Reading a nanobody interface on a Halobacillus DUF3221 protein

The starting design is a 118-residue nanobody that uses all three CDR loops and some framework to sit against a DUF3221 domain-containing protein from Halobacillus. All the structures and binding outcomes here come from computation, and none has been measured.

Target sequence: MKRALFFFLMILIFTACHPGQGEGGLLSKKQVLTIKPDADYIEMKDGAVYTHGVDWIEEKDYTKGERVGIVEEGMANHLPVGAELYTTKEPSGVLIAEYSGDTKRYLVAMGE

Starting nanobody: QVQLVESGGGLVQAGGSLRLSCAASGSILMVIAYGWYRQAPGKQRDFLAVIMIGLGAEYADSVKGRFTISRDNAKNTAYLQMNSLKVEDTAVYYCAAQKSSIDGNSYWGQGTQVTVSS

Folding the sequences together gives this model.
Amino acid sequence: MKRALFFFLMILIFTACHPGQGEGGLLSKKQVLTIKPDADYIEMKDGAVYTHGVDWIEEKDYTKGERVGIVEEGMANHLPVGAELYTTKEPSGVLIAEYSGDTKRYLVAMGE
Amino acid sequence: QVQLVESGGGLVQAGGSLRLSCAASGSILMVIAYGWYRQAPGKQRDFLAVIMIGLGAEYADSVKGRFTISRDNAKNTAYLQMNSLKVEDTAVYYCAAQKSSIDGNSYWGQGTQVTVSS
Repeated sequence: MKRALFFFLMILIFTACHPGQGEGGLLSKKQVLTIKPDADYIEMKDGAVYTHGVDWIEEKDYTKGERVGIVEEGMANHLPVGAELYTTKEPSGVLIAEYSGDTKRYLVAMGE
Repeated sequence: QVQLVESGGGLVQAGGSLRLSCAASGSILMVIAYGWYRQAPGKQRDFLAVIMIGLGAEYADSVKGRFTISRDNAKNTAYLQMNSLKVEDTAVYYCAAQKSSIDGNSYWGQGTQVTVSS
């Protein structure tokens, strides 16, 4: 399941080996902010970083899936503490953040 | 830097098929995502499909079931297989590439014309 963790599921995003450090394509918060200093981000507890404002995820529809977390202090720089985080029902690297009736879409940060 | 070159466009009858290719070249590449877009005269550019490395493909609802994006990383190439083409699919088709998922599409090809006749 989640221990699948590691990449043989085809899912590098949820690997427990070296999330968020550029290995396997995932970017750390430091790398994200180096690329885009004003990034609107979520850093999940496993080290995966997600960013808002990516053009192509705003150009298609997503269906809210299961809740996978709630923003805690220090996890995000724009979202308030208490915002709820959901997967999508469609296979994607997107989290849907929801608070006060508003939603925002965040895409897993990947790169060189 | 990365250069993208589309090919495979042309004239096709409605109901037909075309396969577009997008060859990426330049510096050593890890292309995080390839995307396909199109722009018809007088319209805004439409998203069609994206494929991220390590993830599956995603499609605009308007083409789901008819179009298939794929990639061959050994050849640094993405493809768009277009089946059951309609006159309204007539457009210039663009390939885009992302070296980072944060900035979105960093590189664009020049486009290839697809014309679907009745």

Numbering runs sequentially along each chain and follows no antibody scheme. On one side, the binder's Phe47, Val50, Met52 and Glu58 gather around the target's Trp56. On the other, Met30 and Ile32 of CDR1 lie against the target's last three residues, Met110, Gly111 and Glu112. From CDR3, Ser101 hydrogen bonds to the target backbone and Ile102 rests on a mostly nonpolar patch. The binder's Asp61 sits near a like charge, the target's own Asp61.

Each candidate makes one swap in the binder and is compared with the reference, the best design so far.

The first candidate changes serine 100 to tyrosine, and the result is a predicted loss. Ser100 in CDR3 only grazes the target's Leu27, Ile35, Met110 and Gly111, and with tyrosine there is no reliable pose. Light contact need not mean spare room, and the ring may be too large for the gap.

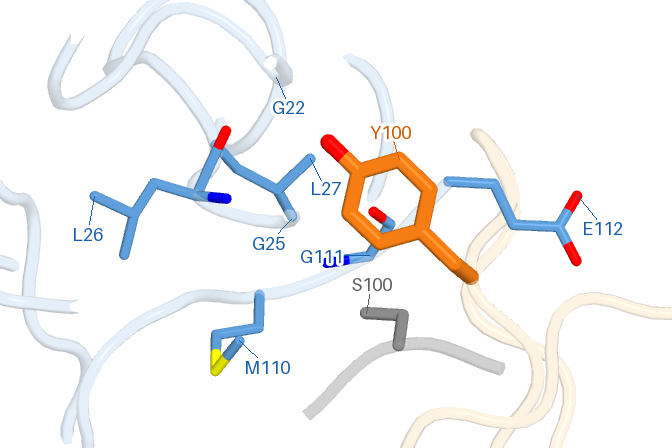
Serine 100 to tyrosine, laid onto the earlier pose near the target's Leu27, Met110 and Gly111, with the old side chain gray, the new one orange and target residues blue. Here and below, any dashes link polar atoms that lie close in one sampled model; some don't hold up in repeat predictions, and the text doesn't count them.

Swapping aspartate 103 to glycine gives a predicted loss. Asp103 just brushes the target's Ile35, yet without it the binder has no dependable placement. So slight a contact does not explain that, though glycine could loosen CDR3 in this design.

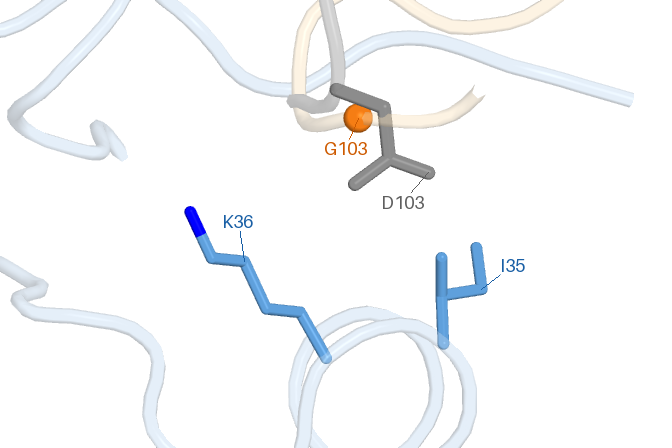
Aspartate 103 to glycine, with the target's Ile35 and Lys36.

Glutamate 58 to histidine brings a large predicted loss. Glu58 in CDR2 forms a salt bridge with the target's Lys60, hydrogen bonds to Tyr62, and packs against both of them as well as Trp56 and Ser92. The histidine version finds no convincing pose, plausibly because a mostly neutral ring cannot replace a carboxylate beside lysine.

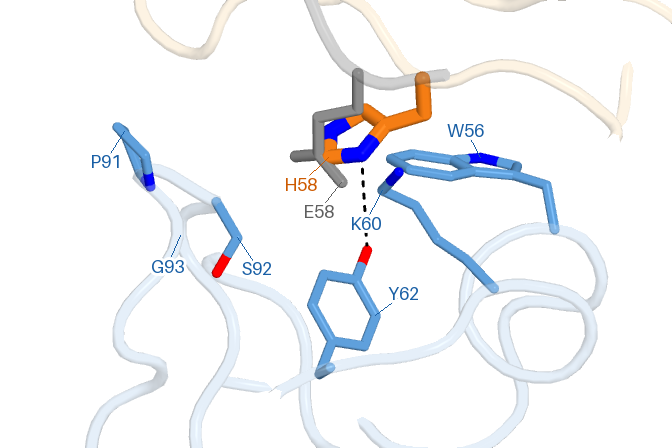
Glutamate 58 to histidine, among the target's Trp56, Lys60, Tyr62 and Ser92.

Next is isoleucine 102 to glutamine, which leaves predicted binding about level. Ile102 packs against the target's Val32, Ile35, Thr51 and Ala109, whereas glutamine hydrogen bonds to the backbone of Met110 and leans on Glu112. The binder adopts a different pose, so this is no evidence that the original patch welcomes a polar group. The reference keeps isoleucine.

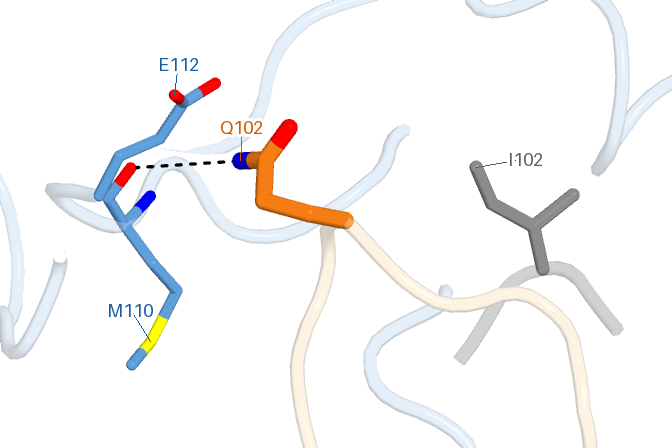
Isoleucine 102 to glutamine, with the old binder laid onto the new pose beside the target's Met110 and Glu112.

With glycine 54 to leucine, the prediction is a loss. Gly54 in CDR2 has no consistent contact, while leucine reaches the target's Met110. The binder's Met30 also picks up the target's Glu23, and Met52 picks up Leu107. These additions do not account for a loss, but the loop may need a backbone shape that glycine adopts more easily.

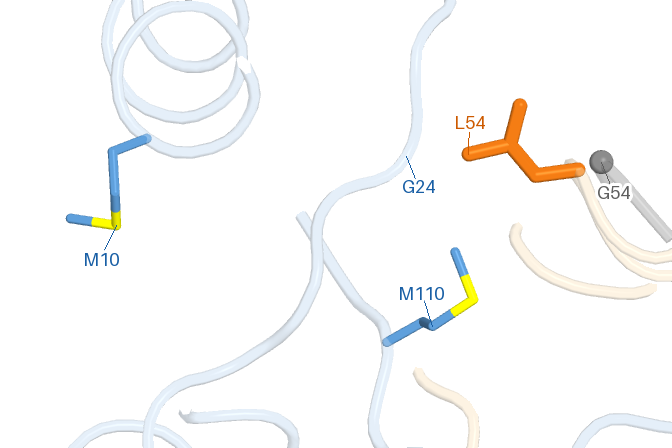
Glycine 54 to leucine, with the target's Met10, Gly24 and Met110.

A large predicted loss follows from glutamate 58 to tyrosine. As with histidine, the model cannot place the binder with confidence. Tyrosine can hydrogen bond and might seem a natural neighbor for the target's Trp56, but it offers Lys60 no negative charge. Both results suggest a need for the acid, although ring bulk could also contribute.

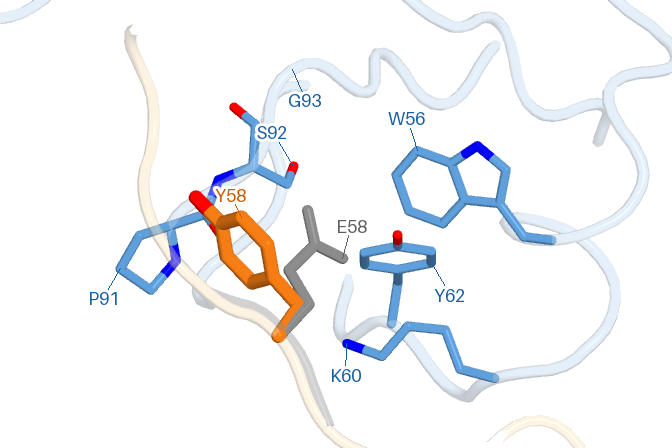
Glutamate 58 to tyrosine, laid onto the earlier pose among the target's Trp56, Lys60, Tyr62 and Ser92.

Isoleucine 102 to valine makes no real difference to predicted binding. Valine keeps the target's Val32, Ile35 and Ala109 and exchanges Thr51 for Lys36. Elsewhere, the binder's Met30, Met52 and Asp103 add packing on the target's Glu23, Leu107 and Ile35, respectively. The patch seems content with either branched nonpolar side chain, and the starting design remains the reference.

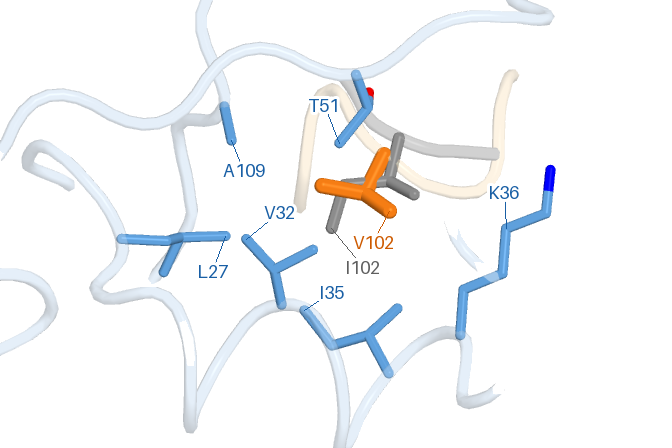
Isoleucine 102 to valine, against the target's Val32, Ile35, Lys36, Thr51 and Ala109.

Changing isoleucine 32 to leucine produces a large predicted loss. Ile32 lies on the target's Met110 and Gly111, and the leucine version has no trustworthy pose. The two side chains share size and hydrophobicity, so branching may matter, but the contacts do not show how.

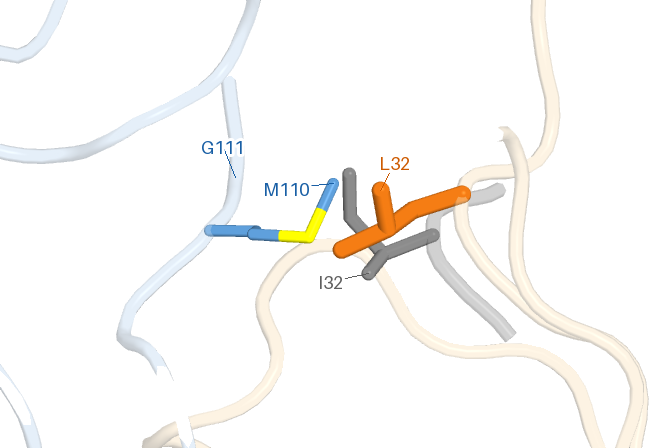
Isoleucine 32 to leucine, beside the target's Met110 and Gly111.

Glycine 104 to asparagine yields a large predicted gain. Gly104 in CDR3 hardly meets the target's Val54 and Asp55. Asparagine hydrogen bonds to the backbone of Gly53 and Asp55, makes a further hydrogen bond to Asp55, and packs against it. Its amide can both donate and accept, which likely suits this polar spot where a loop enters a helix. The binder's Met52 also gains the target's Leu107, though that contact has appeared before without benefit. This candidate becomes the reference.

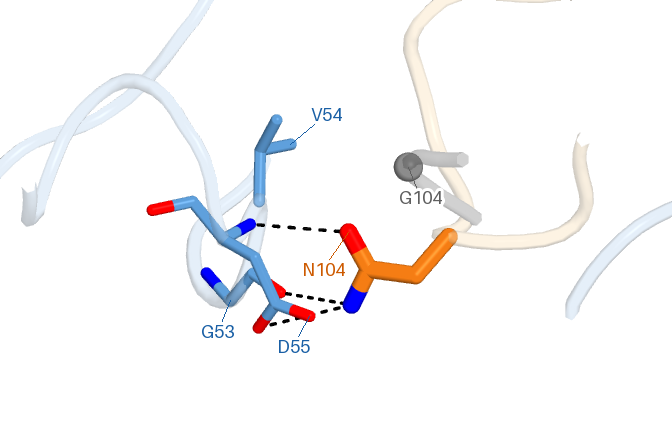
Glycine 104 to asparagine, with the target's Gly53, Val54 and Asp55.

On that background, isoleucine 32 to alanine is predicted to be about neutral and is not kept. In the reference, Ile32 packs on the target's Gly24, Met110 and Gly111, while alanine only skims the latter two. The binder's Asn104 adds contact with the target's Val54. Apparently the packing at position 32 is dispensable here.

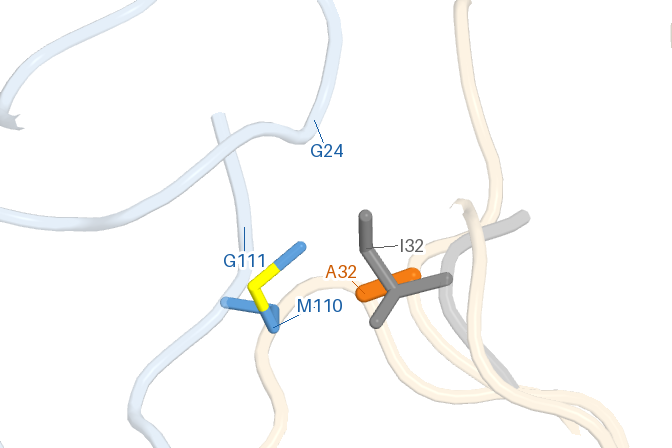
Isoleucine 32 to alanine, near the target's Gly24, Met110 and Gly111.

Isoleucine 32 to leucine, now alongside Asn104, again gives a large predicted loss. The contacts with the target's Gly24, Met110 and Gly111 give way to an uncertain pose. Since alanine is tolerated, missing isoleucine's packing is an unlikely cause, and leucine may introduce a problem of its own.

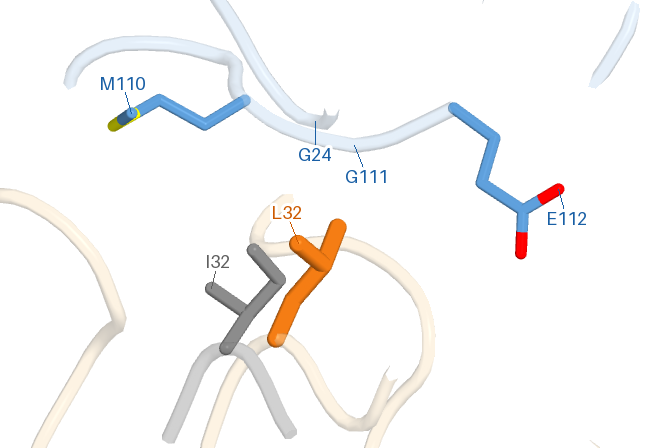
Isoleucine 32 to leucine, with the target's Gly24, Met110, Gly111 and Glu112.

For serine 101 to leucine, the predicted loss is large. Ser101 hydrogen bonds to the backbone of the target's Val108 and Met110, and also pairs with Met110 main chain to main chain. With leucine, no reliable pose emerges. It lacks the hydroxyl, and its bulk probably keeps the two backbones from approaching closely.

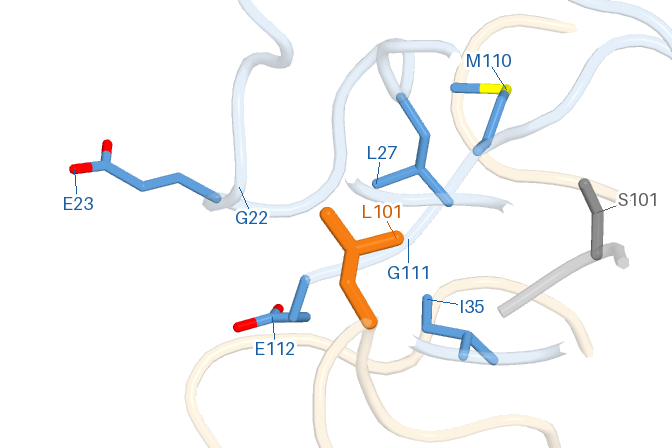
Serine 101 to leucine, laid onto the earlier pose near the target's Leu27, Ile35, Met110 and Gly111.

Asparagine 104 to proline also comes out as a large predicted loss. The binder no longer settles convincingly on the target. Proline has no hydrogen bond donor to offer the target's Gly53 and Asp55, and its ring may also force CDR3 into another shape.

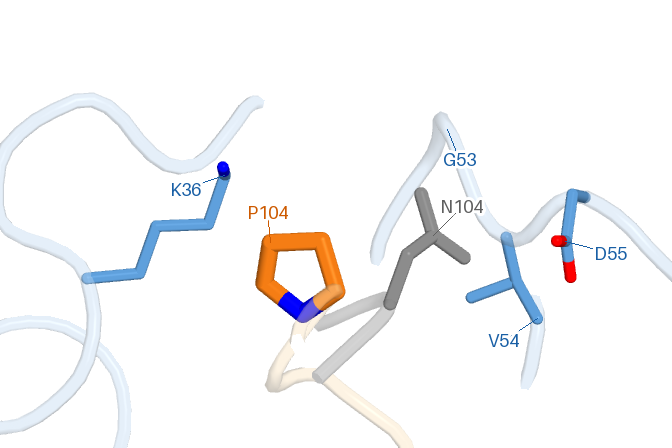
Asparagine 104 to proline, with the target's Lys36, Gly53, Val54 and Asp55.

The swap of asparagine 104 to serine leads to a large predicted loss, again without a dependable pose. Serine is polar, but one short hydroxyl probably cannot span the target's Gly53 and Asp55 as the amide does. Together, glycine, proline and serine point to asparagine's reach and multiple hydrogen bonds as the useful features.

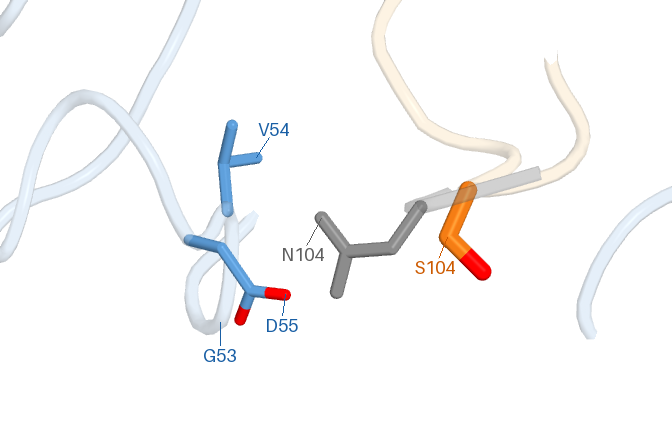
Asparagine 104 to serine, beside the target's Gly53, Val54 and Asp55.

Aspartate 103 to glycine, this time with Asn104 present, gives a predicted gain. The faint contact with the target's Ile35 becomes an equally faint one with Gly53 and Val54, while the binder's Ile102 adds packing on the target's Leu27 and Lys36. The same swap was a predicted loss in the starting design, which differs only at position 104. Perhaps two adjacent glycines left the loop too loose, whereas one beside an anchored asparagine lets Ile102 settle. The reference now carries both Gly103 and Asn104.

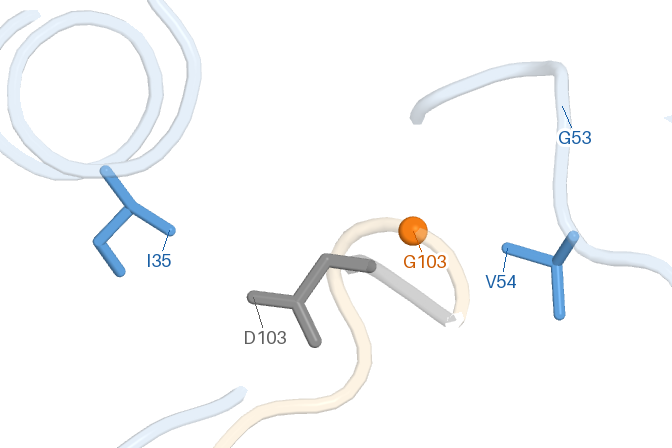
Aspartate 103 to glycine, with the target's Ile35, Gly53 and Val54.

Leucine 29 to arginine results in a predicted loss. Arginine keeps this CDR1 position's backbone hydrogen bond to the target's Glu112 and adds packing there, but no salt bridge appears despite the opposite charges. The binder's Phe47 also shifts from the target's Glu59 to Lys60. These small changes leave the loss unexplained.

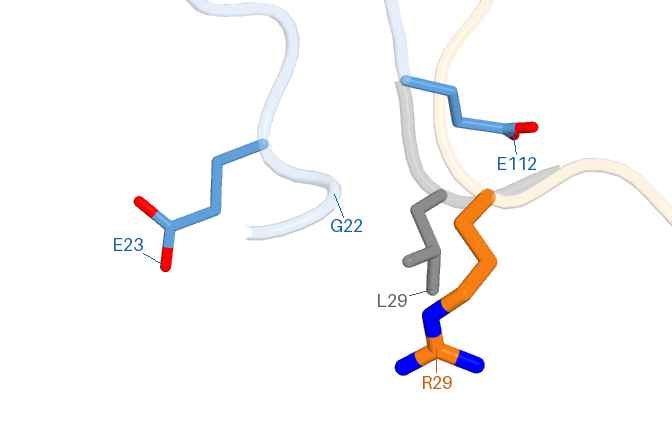
Leucine 29 to arginine, near the target's Gly22, Glu23 and Glu112.

Predicted binding holds about steady with isoleucine 32 to histidine, so the reference stands. Histidine keeps the target's Met110 and Gly111 but drops Gly24. The binder's Leu55 gains packing on the target's Val108 and Met110, and Tyr59 gains a backbone hydrogen bond to Lys60. Meanwhile Met52 loses Leu107 and Met110, and Glu58 loses its packing on Lys60, so the changes may cancel. With both alanine and histidine tolerated, neither size nor polarity alone explains the leucine results.

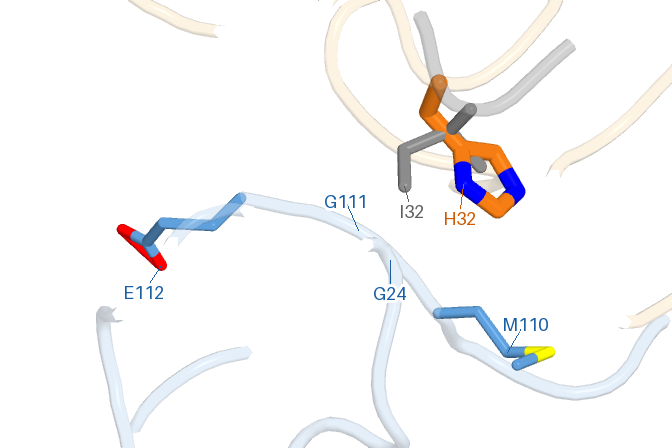
Isoleucine 32 to histidine, with the target's Gly24, Met110, Gly111 and Glu112.

Glycine 56 to proline registers as a predicted loss. Gly56 has no lasting contact, and proline packs against the target's Pro91. As at position 54, replacing a CDR2 glycine adds a contact without helping, possibly because it restricts the loop's backbone.

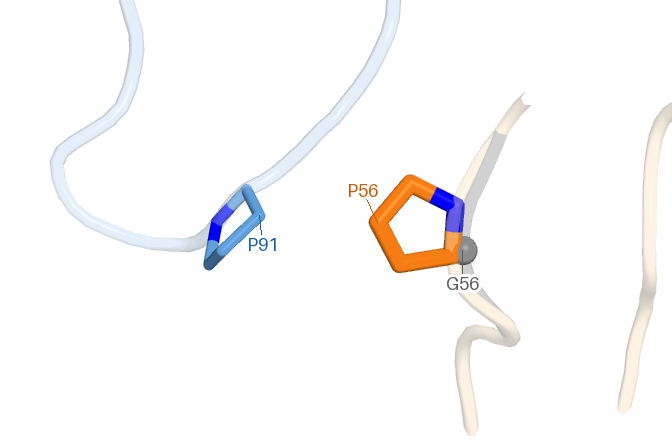
Glycine 56 to proline, next to the target's Pro91.

The best design overall combines glycine 104 to asparagine with aspartate 103 to glycine. It shows a large predicted gain over the start, and its interface is modelled with confidence.

Final nanobody: QVQLVESGGGLVQAGGSLRLSCAASGSILMVIAYGWYRQAPGKQRDFLAVIMIGLGAEYADSVKGRFTISRDNAKNTAYLQMNSLKVEDTAVYYCAAQKSSIGNNSYWGQGTQVTVSS

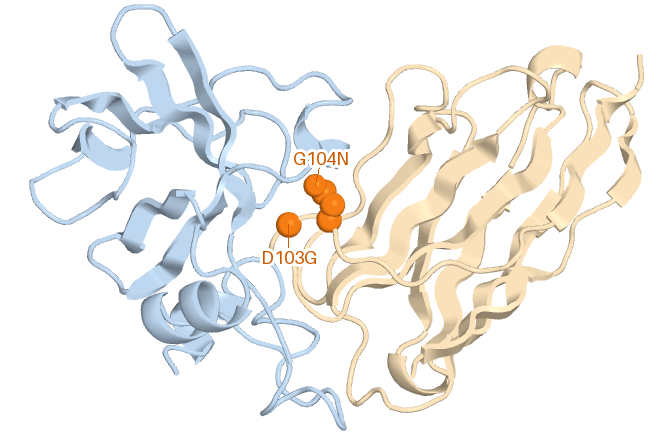
The whole final complex, with the target pale blue, the binder pale orange and the side chains that differ from the start as orange spheres.

For this target, the predictions favor three well-matched polar anchors. Position 58 wants glutamate facing the target's Lys60 and Tyr62. Position 101 wants a small hydrogen-bonding side chain, here serine, against the backbone of Val108 and Met110. Position 104 wants asparagine's amide at Gly53 and Asp55, and glycine at 103 is favored once that asparagine is present.

Nonpolar packing surrounds these anchors. Isoleucine at 102 covers the patch around the target's Val32, Ile35 and Ala109, and valine did about as well in the starting design. The binder's Phe47 and Val50 meet the target's Trp56, Met52 meets Leu107 and Met110, and the backbones of Leu29, Met30 and Lys99 hold Glu112, though no swap tests those contacts by removing them. Position 32 accepts isoleucine, alanine or histidine.

The predictions argue against rings at 58, bulk at 100 or 101, proline or serine at 104, leucine at 32, arginine at 29, and replacing the CDR2 glycines with leucine at 54 or proline at 56. They favor specific hydrogen bonds and a CDR3 able to make them over simply adding contacts.